# Fitting a helical minibinder to a DUF4279 domain

A glutamate projects from a β-strand of the target, placing a negative charge beside a patch of leucine, alanine and valine. The target is a DUF4279 domain-containing protein from Actinomycetes, and the binder is a helical miniprotein of 87 residues. Every structure and every verdict on binding here comes from prediction, not experiment.

Target sequence: MAVCFELVVNFGDDAEAAQAAARIDPKPWVLRAGAHRVPLHRPLLAKVGSYIELSILPVAVSWHCGLDGSLPRFELTAADLTELGHQLYELLAQFHGYVAAKVGWDPESLLDPAELRCEWSDELNEGSIHGLVLSEKLHAELDLSADYEVFRPG

Starting binder sequence: SDINDEDALIKAKLQMEKYDVTMEEYLEVAIKFLKEEIGEEELKEFLEKVKNLSPYDRAKQIIKEKNSVMNSGKRRRFIQMIKEVKQ

A model of the two together, with the target as the first chain:
């Protein structure tokens, strides 16, 4: 049973923004995690229901992930993983026009605005969905009392 | 890269690995989900359109169609249907 560590980005219906983000060449993006140099898999871009979703996975960080083939996993400490996550958020800062994003373990279920509004409203109001980044528009639409990262490019 | 069938298939394979289901089980759930969302007549028309594709190409089209009809808020329902295969 796999558990994937990834950056996931919800671009809504903005195919142009999603395609621009997906064209970022991952080869120069060798991330640091302690003593390790962690490359990225190529971005995966697909329409998933009502929105376009970009997924970016570090190589050999996930558990039982078929994309990694037979590569041995990096042995990362919690601090190493946090450092890796910060660099994925730096990569996110290069993207524009997204609605929501998160880095973490299997983060994709937390990016649907309808589910956030209906099923995760208590967690949203408490600020307990750590690492969730929202567009200014979505943040305003959810009428949140808790602070979240609001991403604006530039 | 463009929004494409190959990346949708790769993402589906990641879901199969996350929930420990086979391609056959995943596609069966995708077809059940499609039936719920578009009804039996539209499902029959779709399956007729893809019946002569290779198993690989048919799998990609089923996954693509399932993704295209997944309304907002339905992703959780689909994941629950996948989890029920293991029970």
């Amino acid at each position: 049973m796999a558990v994937c560590f990834e950056l996931v980005v919800n671009f809504g219906d903005d195919a142009e923004a999603a395609q621009a983000a997906a064209r970022i060449d991952p080869k120069p993006w060798v991330l640091r995690a302690g003593a390790h140099r962690v490359p990225l898999h190529r971005p995966l871009l697909a329409k998933v229901g009502s929105y376009i979703e970009l997924s970016i996975l570090p190589v050999a960080v996930s558990w039982h992930c078929g994309l990694d083939g037979s590569l041995p996993r990096f042995e990362l400490t919690a601090a190493d993983l946090t450092e890796l996550g910060h660099q994925l958020y730096e990569l996110l800062a290069q993207f524009h026009g997204y609605v929501a994003a998160k880095v973490g373990w299997d983060p994709e279920s937390l990016l649907d605005p309808a589910e956030l509004r209906c099923e995760w409203s208590d967690e949203l109001n408490e600020g307990s969905i750590h690492g969730l980044v929202l567009s200014e528009k979505l943040h305003a639409e959810l009428d949140l009392s808790a602070d979240y990262e609001v991403f604006r490019p530039g | 890269s463009d929004i494409n069938d190959e990346d949708a298939l790769i993402k589906a394979k990641l879901q199969m690995e996350k929930y420990d289901v086979t391609m056959e089980e995943y596609l069966e759930v995708a077809i059940k989900f499609l039936k719920e969302e578009i009804g039996e007549e539209e499902l029959k028309e779709f399956l007729e359109k893809v019946k002569n594709l290779s198993p690989y190409d048919r799998a990609k089209q089923i996954i693509k169609e399932k993704n295209s009809v997944m309304n907002s808020g339905k992703r959780r329902r689909f994941i629950q249907m996948i989890k029920e295969v293991k029970q």

Each candidate adds mutations to the best design so far and is compared with it. Mutations always refer to the binder.

## Helix 1 and the surrounding framework

Problem: What happens when p.Lys18Phe in helix 1 joins the loop mutations p.Asp2Tyr and p.Met70His?

Solution: The candidate ranks far lower, with no reliable bound arrangement. Binder Lys18 originally forms salt bridges with target Glu6, Asp106 and Glu108, which phenylalanine cannot do. Binder Met70 rests on target Gly49, while Asp2 only grazes the target. Losing a positive charge in an acidic patch is a plausible cause, but it is not isolated.

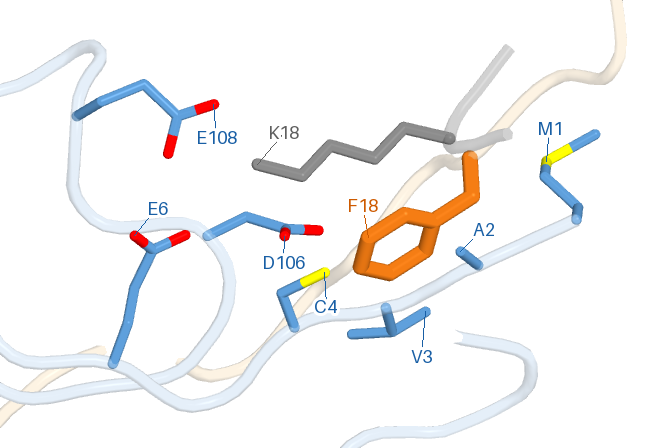
The p.Lys18Phe variant laid onto the earlier pose near target Glu6, Asp106 and Glu108, with the old side chain gray, the new one orange and target residues blue. Only one of the repeated predictions is pictured each time, with dashes for its possible hydrogen bonds; some don't hold up in repeat predictions, and the text doesn't count them.

Problem: How does p.Lys11Asn, in the middle of helix 1, fare?

Solution: The modelled interface deteriorates sharply. Binder Lys11 lies against target Leu44 and Ala46, pairs with Glu53, the strand glutamate, and hydrogen-bonds to Ser55. Asparagine keeps only the Ala46 contact, probably because it has neither the reach nor the charge.

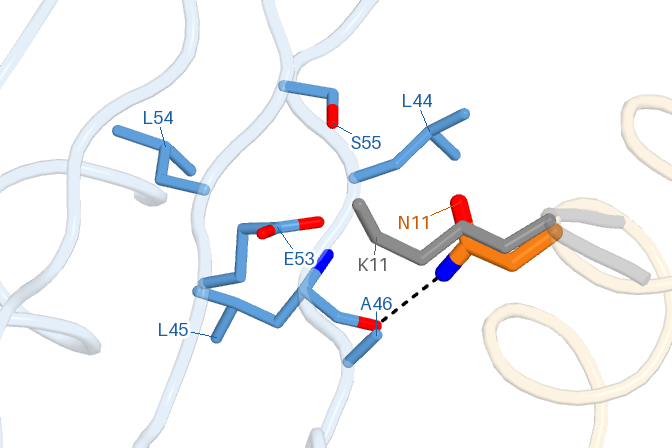
The p.Lys11Asn site with target Leu44, Ala46, Glu53 and Ser55.

Problem: What does p.Ala30Leu in helix 2 do?

Solution: The ranking is essentially unchanged, and the mutation is dropped. Neither side chain makes lasting contact with the target, so the extra hydrophobic surface has no partner there.

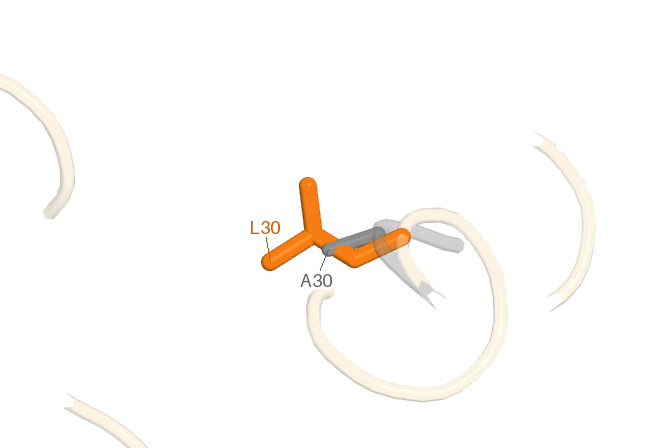
The p.Ala30Leu site, with no target residue close enough to draw.

## The strand face and its borders

Problem: What follows from p.Tyr19Phe in helix 1 with p.Arg75Lys in helix 5?

Solution: The candidate ranks about level and is not adopted. Either ring at binder position 19 just brushes target Met1. Binder Lys75 gives up arginine's contacts with target Val48, Tyr51 and Glu108 but retains the salt bridge to Glu53, suggesting that charge matters most here.

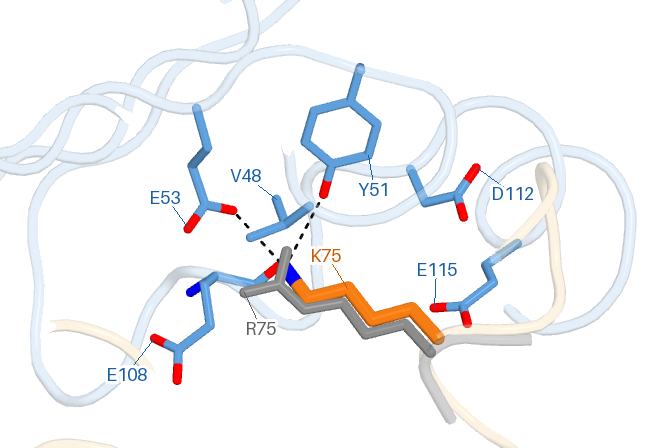
The p.Arg75Lys site with target Val48, Tyr51, Glu53 and Glu108.

Problem: How do p.Asp7Tyr and p.Glu17Pro in helix 1 perform with p.Arg76Tyr in helix 5?

Solution: They underperform badly in silico, and the binder cannot be placed with confidence. The candidate gives up the salt bridges from binder Asp7 to target Arg42 and from binder Arg76 to target Glu119. Binder Glu17 hydrogen-bonds to the backbone of target Ala2 and Gly66, and proline, lacking an amide hydrogen, could distort this end of the helix. The blame cannot be divided.

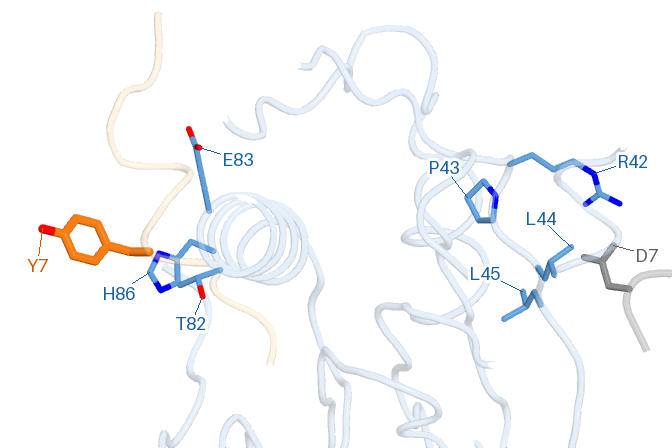
The p.Asp7Tyr variant laid onto the earlier pose near target Arg42, Leu44 and Leu45.

Problem: What is the effect of p.Asn4Phe in the N-terminal loop with p.Glu17Lys?

Solution: The pair is computed to be unfavorable. Binder Phe4 settles onto target Leu45, Ala46, Lys47 and Ile52, but binder Ile3 loses most of that same patch, so the ring seems merely to displace its neighbor. Binder Lys17 touches target Cys65 and loses the hydrogen bond to Gly66. Either change could be responsible.

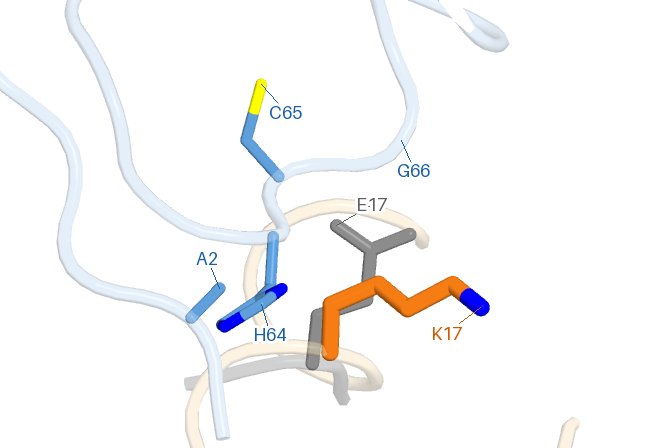
The p.Glu17Lys site with target Ala2, Cys65 and Gly66.

Problem: How does p.Ser1Asn at the N-terminus fare with p.Ala8Leu in helix 1?

Solution: The modelled interface improves, and both mutations are carried forward. Binder Leu8 sits against target Ala46, which alanine hardly reached, while binder Asn1 only skims target Gln19, Ala22, Arg23 and Leu45. Better hydrophobic coverage of the strand is the likelier explanation, though neither mutation is tested alone.

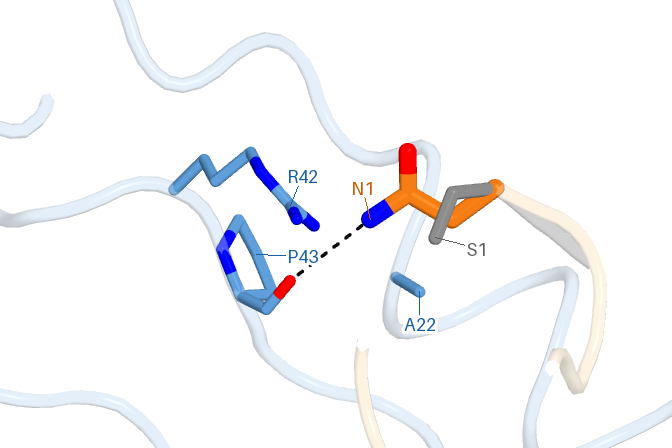
The p.Ser1Asn site with target Ala22, Arg42 and Pro43.

Problem: What does p.Glu17Val do on its own?

Solution: It ranks much worse. Binder Val17 keeps the main-chain bond to target Ala2 and touches His64, but loses the bond to Gly66, as lysine did. Next door, binder Lys18 loses its salt bridge to target Glu6. Glutamate's polar tip may hold this end of the helix in place, and β-branched valine is also a poor helix former.

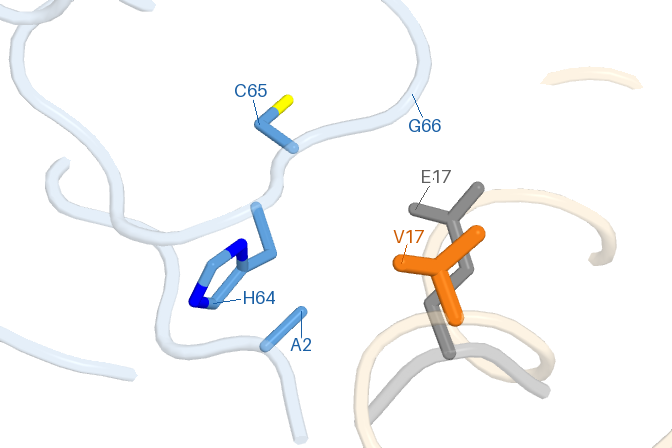
The p.Glu17Val site with target Ala2, His64 and Gly66.

## Helix 5 and the flanking loops

Problem: What happens with p.Ile3Glu in the N-terminal loop and p.Arg75Tyr?

Solution: The candidate ranks lower. Binder Ile3 covers target Ala15, Leu45, Ala46, Lys47 and Ile52, a largely nonpolar patch where glutamate finds no stable contact. Binder Tyr75 leans on target Ser109, abandoning the Glu53 salt bridge and the hydrogen bond to Tyr51. Both losses may contribute.

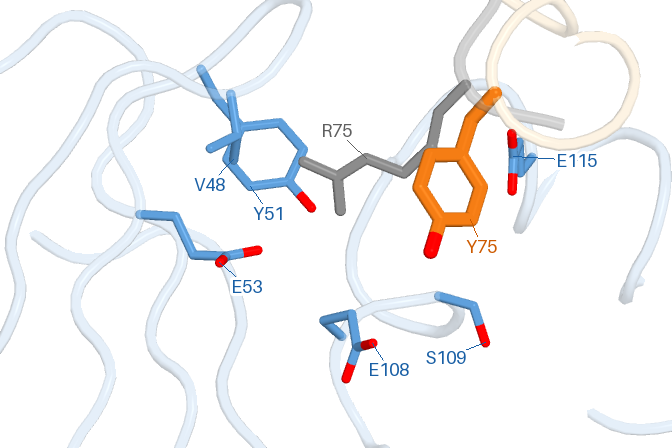
The p.Arg75Tyr site with target Tyr51, Glu53 and Ser109.

Problem: How does p.Gly73Leu, just before helix 5, combine with p.Arg75Phe?

Solution: The combination underperforms in silico. Binder Phe75 lies against target Glu108 and Ser109 but cannot pair with Glu53. The backbone bond of binder residue 73 moves from target Asp112 to Glu115, and binder Ser72 also lets go of Asp112. Lost charge, a shifted loop or both could explain the result.

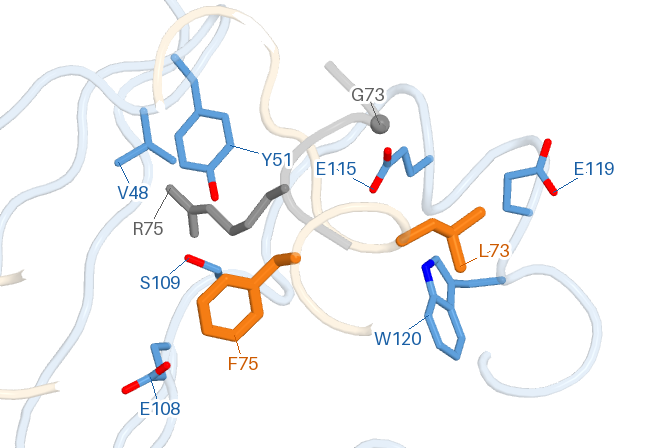
The p.Gly73Leu and p.Arg75Phe sites with target Glu108, Ser109 and Glu115.

Problem: What comes of p.Ser72Asp in the same loop?

Solution: The computed effect is neutral, so serine stays. Binder Asp72 trades a hydrogen bond with target Asp112 for an awkward approach of like charges, but it hydrogen-bonds to target Ser50 and touches Ala114. These effects may cancel.

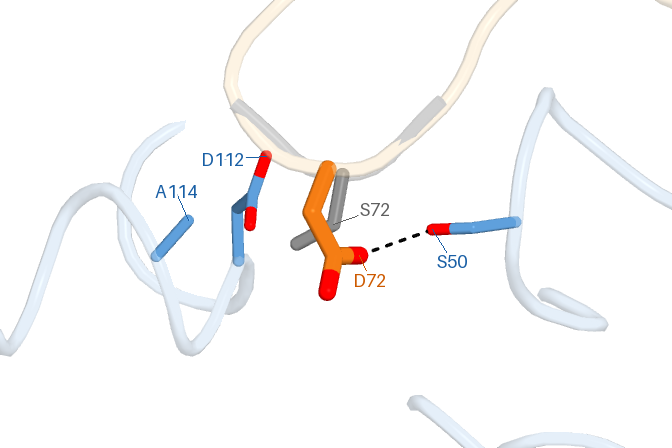
The p.Ser72Asp site with target Ser50, Asp112 and Ala114.

Problem: How does the neighboring p.Asn71Glu fare?

Solution: It is computed to be favorable and joins the best design so far. Both side chains make only glancing contact with target Ser50, so the contacts do not explain the gain.

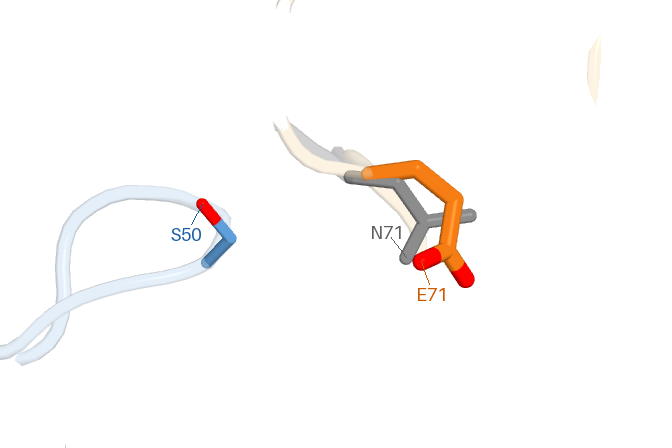
The p.Asn71Glu site with target Ser50.

Problem: What follows from the loop mutations p.Asp20Glu and p.Glu71Pro together with p.Arg76Tyr?

Solution: The candidate ranks higher, and all three are kept. The longer binder Glu20 reaches target Met1, lying against it and bonding to its backbone. Binder Tyr76 forfeits the salt bridge to target Glu119, yet stays against Glu115 and Glu119 and adds contact with Trp120. Binder Pro71 remains marginal to the interface but may stiffen the loop.

The credit belongs to the set. Still, Tyr76 is evidently tolerated here, which points toward p.Asp7Tyr or p.Glu17Pro as the trouble in its earlier combination.

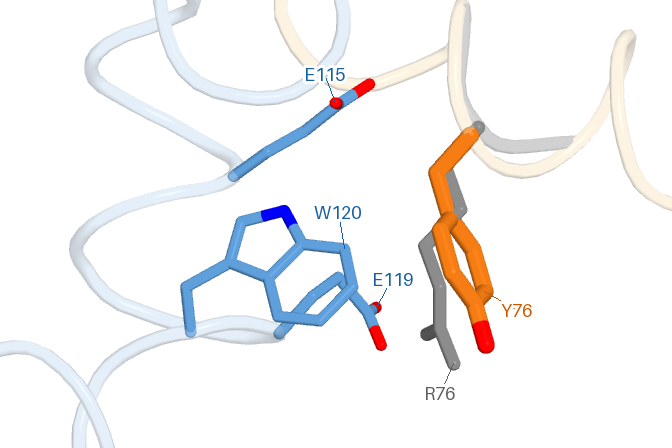
The p.Arg76Tyr site with target Glu115, Glu119 and Trp120.

## Helix 1 along the strands

Problem: How do p.Asp7Glu and p.Leu14Ala in helix 1 perform with p.Met70Lys?

Solution: The candidate ranks far worse and yields no trustworthy model of the complex. Binder Asp7 engages target Arg42, Leu44 and the Leu45 backbone, a geometry that the longer glutamate might not reproduce. Alanine removes most of the side chain that binder Leu14 sets against target Leu67, and lysine replaces the methionine resting on target Gly49. Any of these could matter.

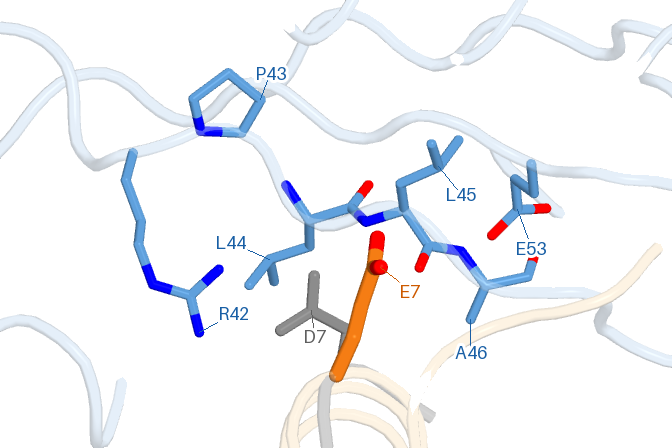
The p.Asp7Glu variant laid onto the earlier pose near target Arg42, Leu44 and Leu45.

Problem: What is the result of p.Lys11Ile with p.Pro71Asn?

Solution: The modelled interface deteriorates greatly. Binder Ile11 touches only target Leu44, losing Ala46, Val48 and the polar links to Glu53 and Ser55. Binder Asn71, the original residue, barely meets target Ser50, although this position has affected the ranking before. Given the result with p.Lys11Asn, losing the lysine is probably the main cost.

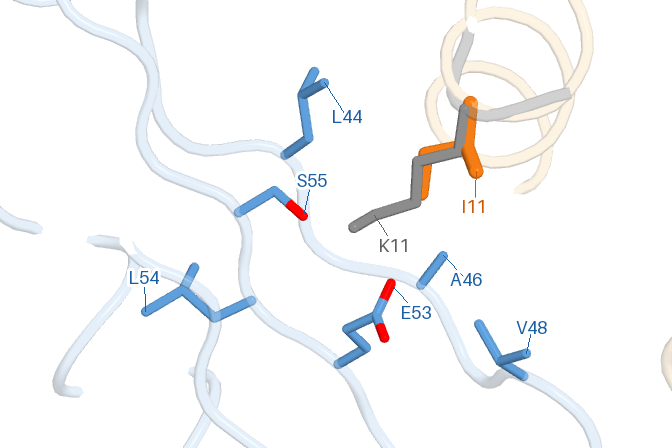
The p.Lys11Ile site with target Leu44, Glu53 and Ser55.

## The whole interface

The best design overall carries p.Ser1Asn, p.Ala8Leu, p.Asp20Glu, p.Asn71Pro and p.Arg76Tyr. It far outperforms the starting design in silico, and its interface is predicted with confidence.

Final binder sequence: NDINDEDLLIKAKLQMEKYEVTMEEYLEVAIKFLKEEIGEEELKEFLEKVKNLSPYDRAKQIIKEKNSVMPSGKRYRFIQMIKEVKQ

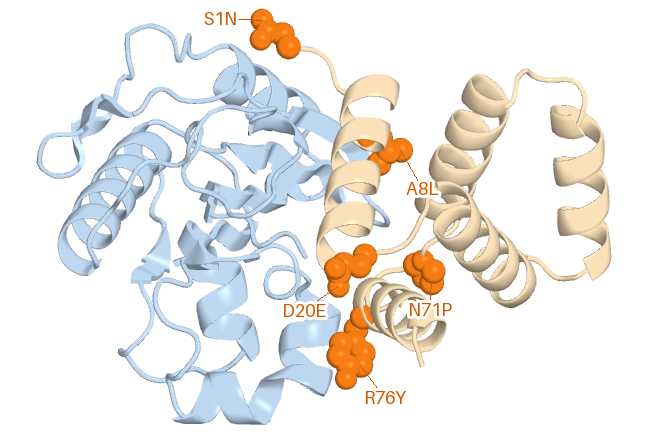
The final complex, with the target pale blue, the binder pale orange and side chains that differ from the start as orange spheres.

The predictions favor long, positively charged side chains around target Glu53: lysine at binder position 11, and arginine or lysine at 75. They also favor glutamate at binder position 17, bonded to the backbone of target Gly66. Evidence from combined mutations supports keeping binder Asp7 against target Arg42 and binder Lys18 against target Asp106 and Glu108.

Around these polar links, the favored design sets binder Ile3, Leu8 and Ile10 on the target's hydrophobic strand face, and binder Leu14 on target Leu67. At the edges, binder Glu20 reaches target Met1, binder Tyr76 meets target Trp120, and binder Ser72 and Gly73 hold target Asp112. Position 71 of the binder does well with glutamate or, in combination, proline.

The predictions argue most directly against short, uncharged residues at binder position 11 and valine at 17. With less certainty, they disfavor aromatic rings in place of the charges at 7, 18 and 75, an acid at 3, and a bulky residue at 4 that competes for the same patch.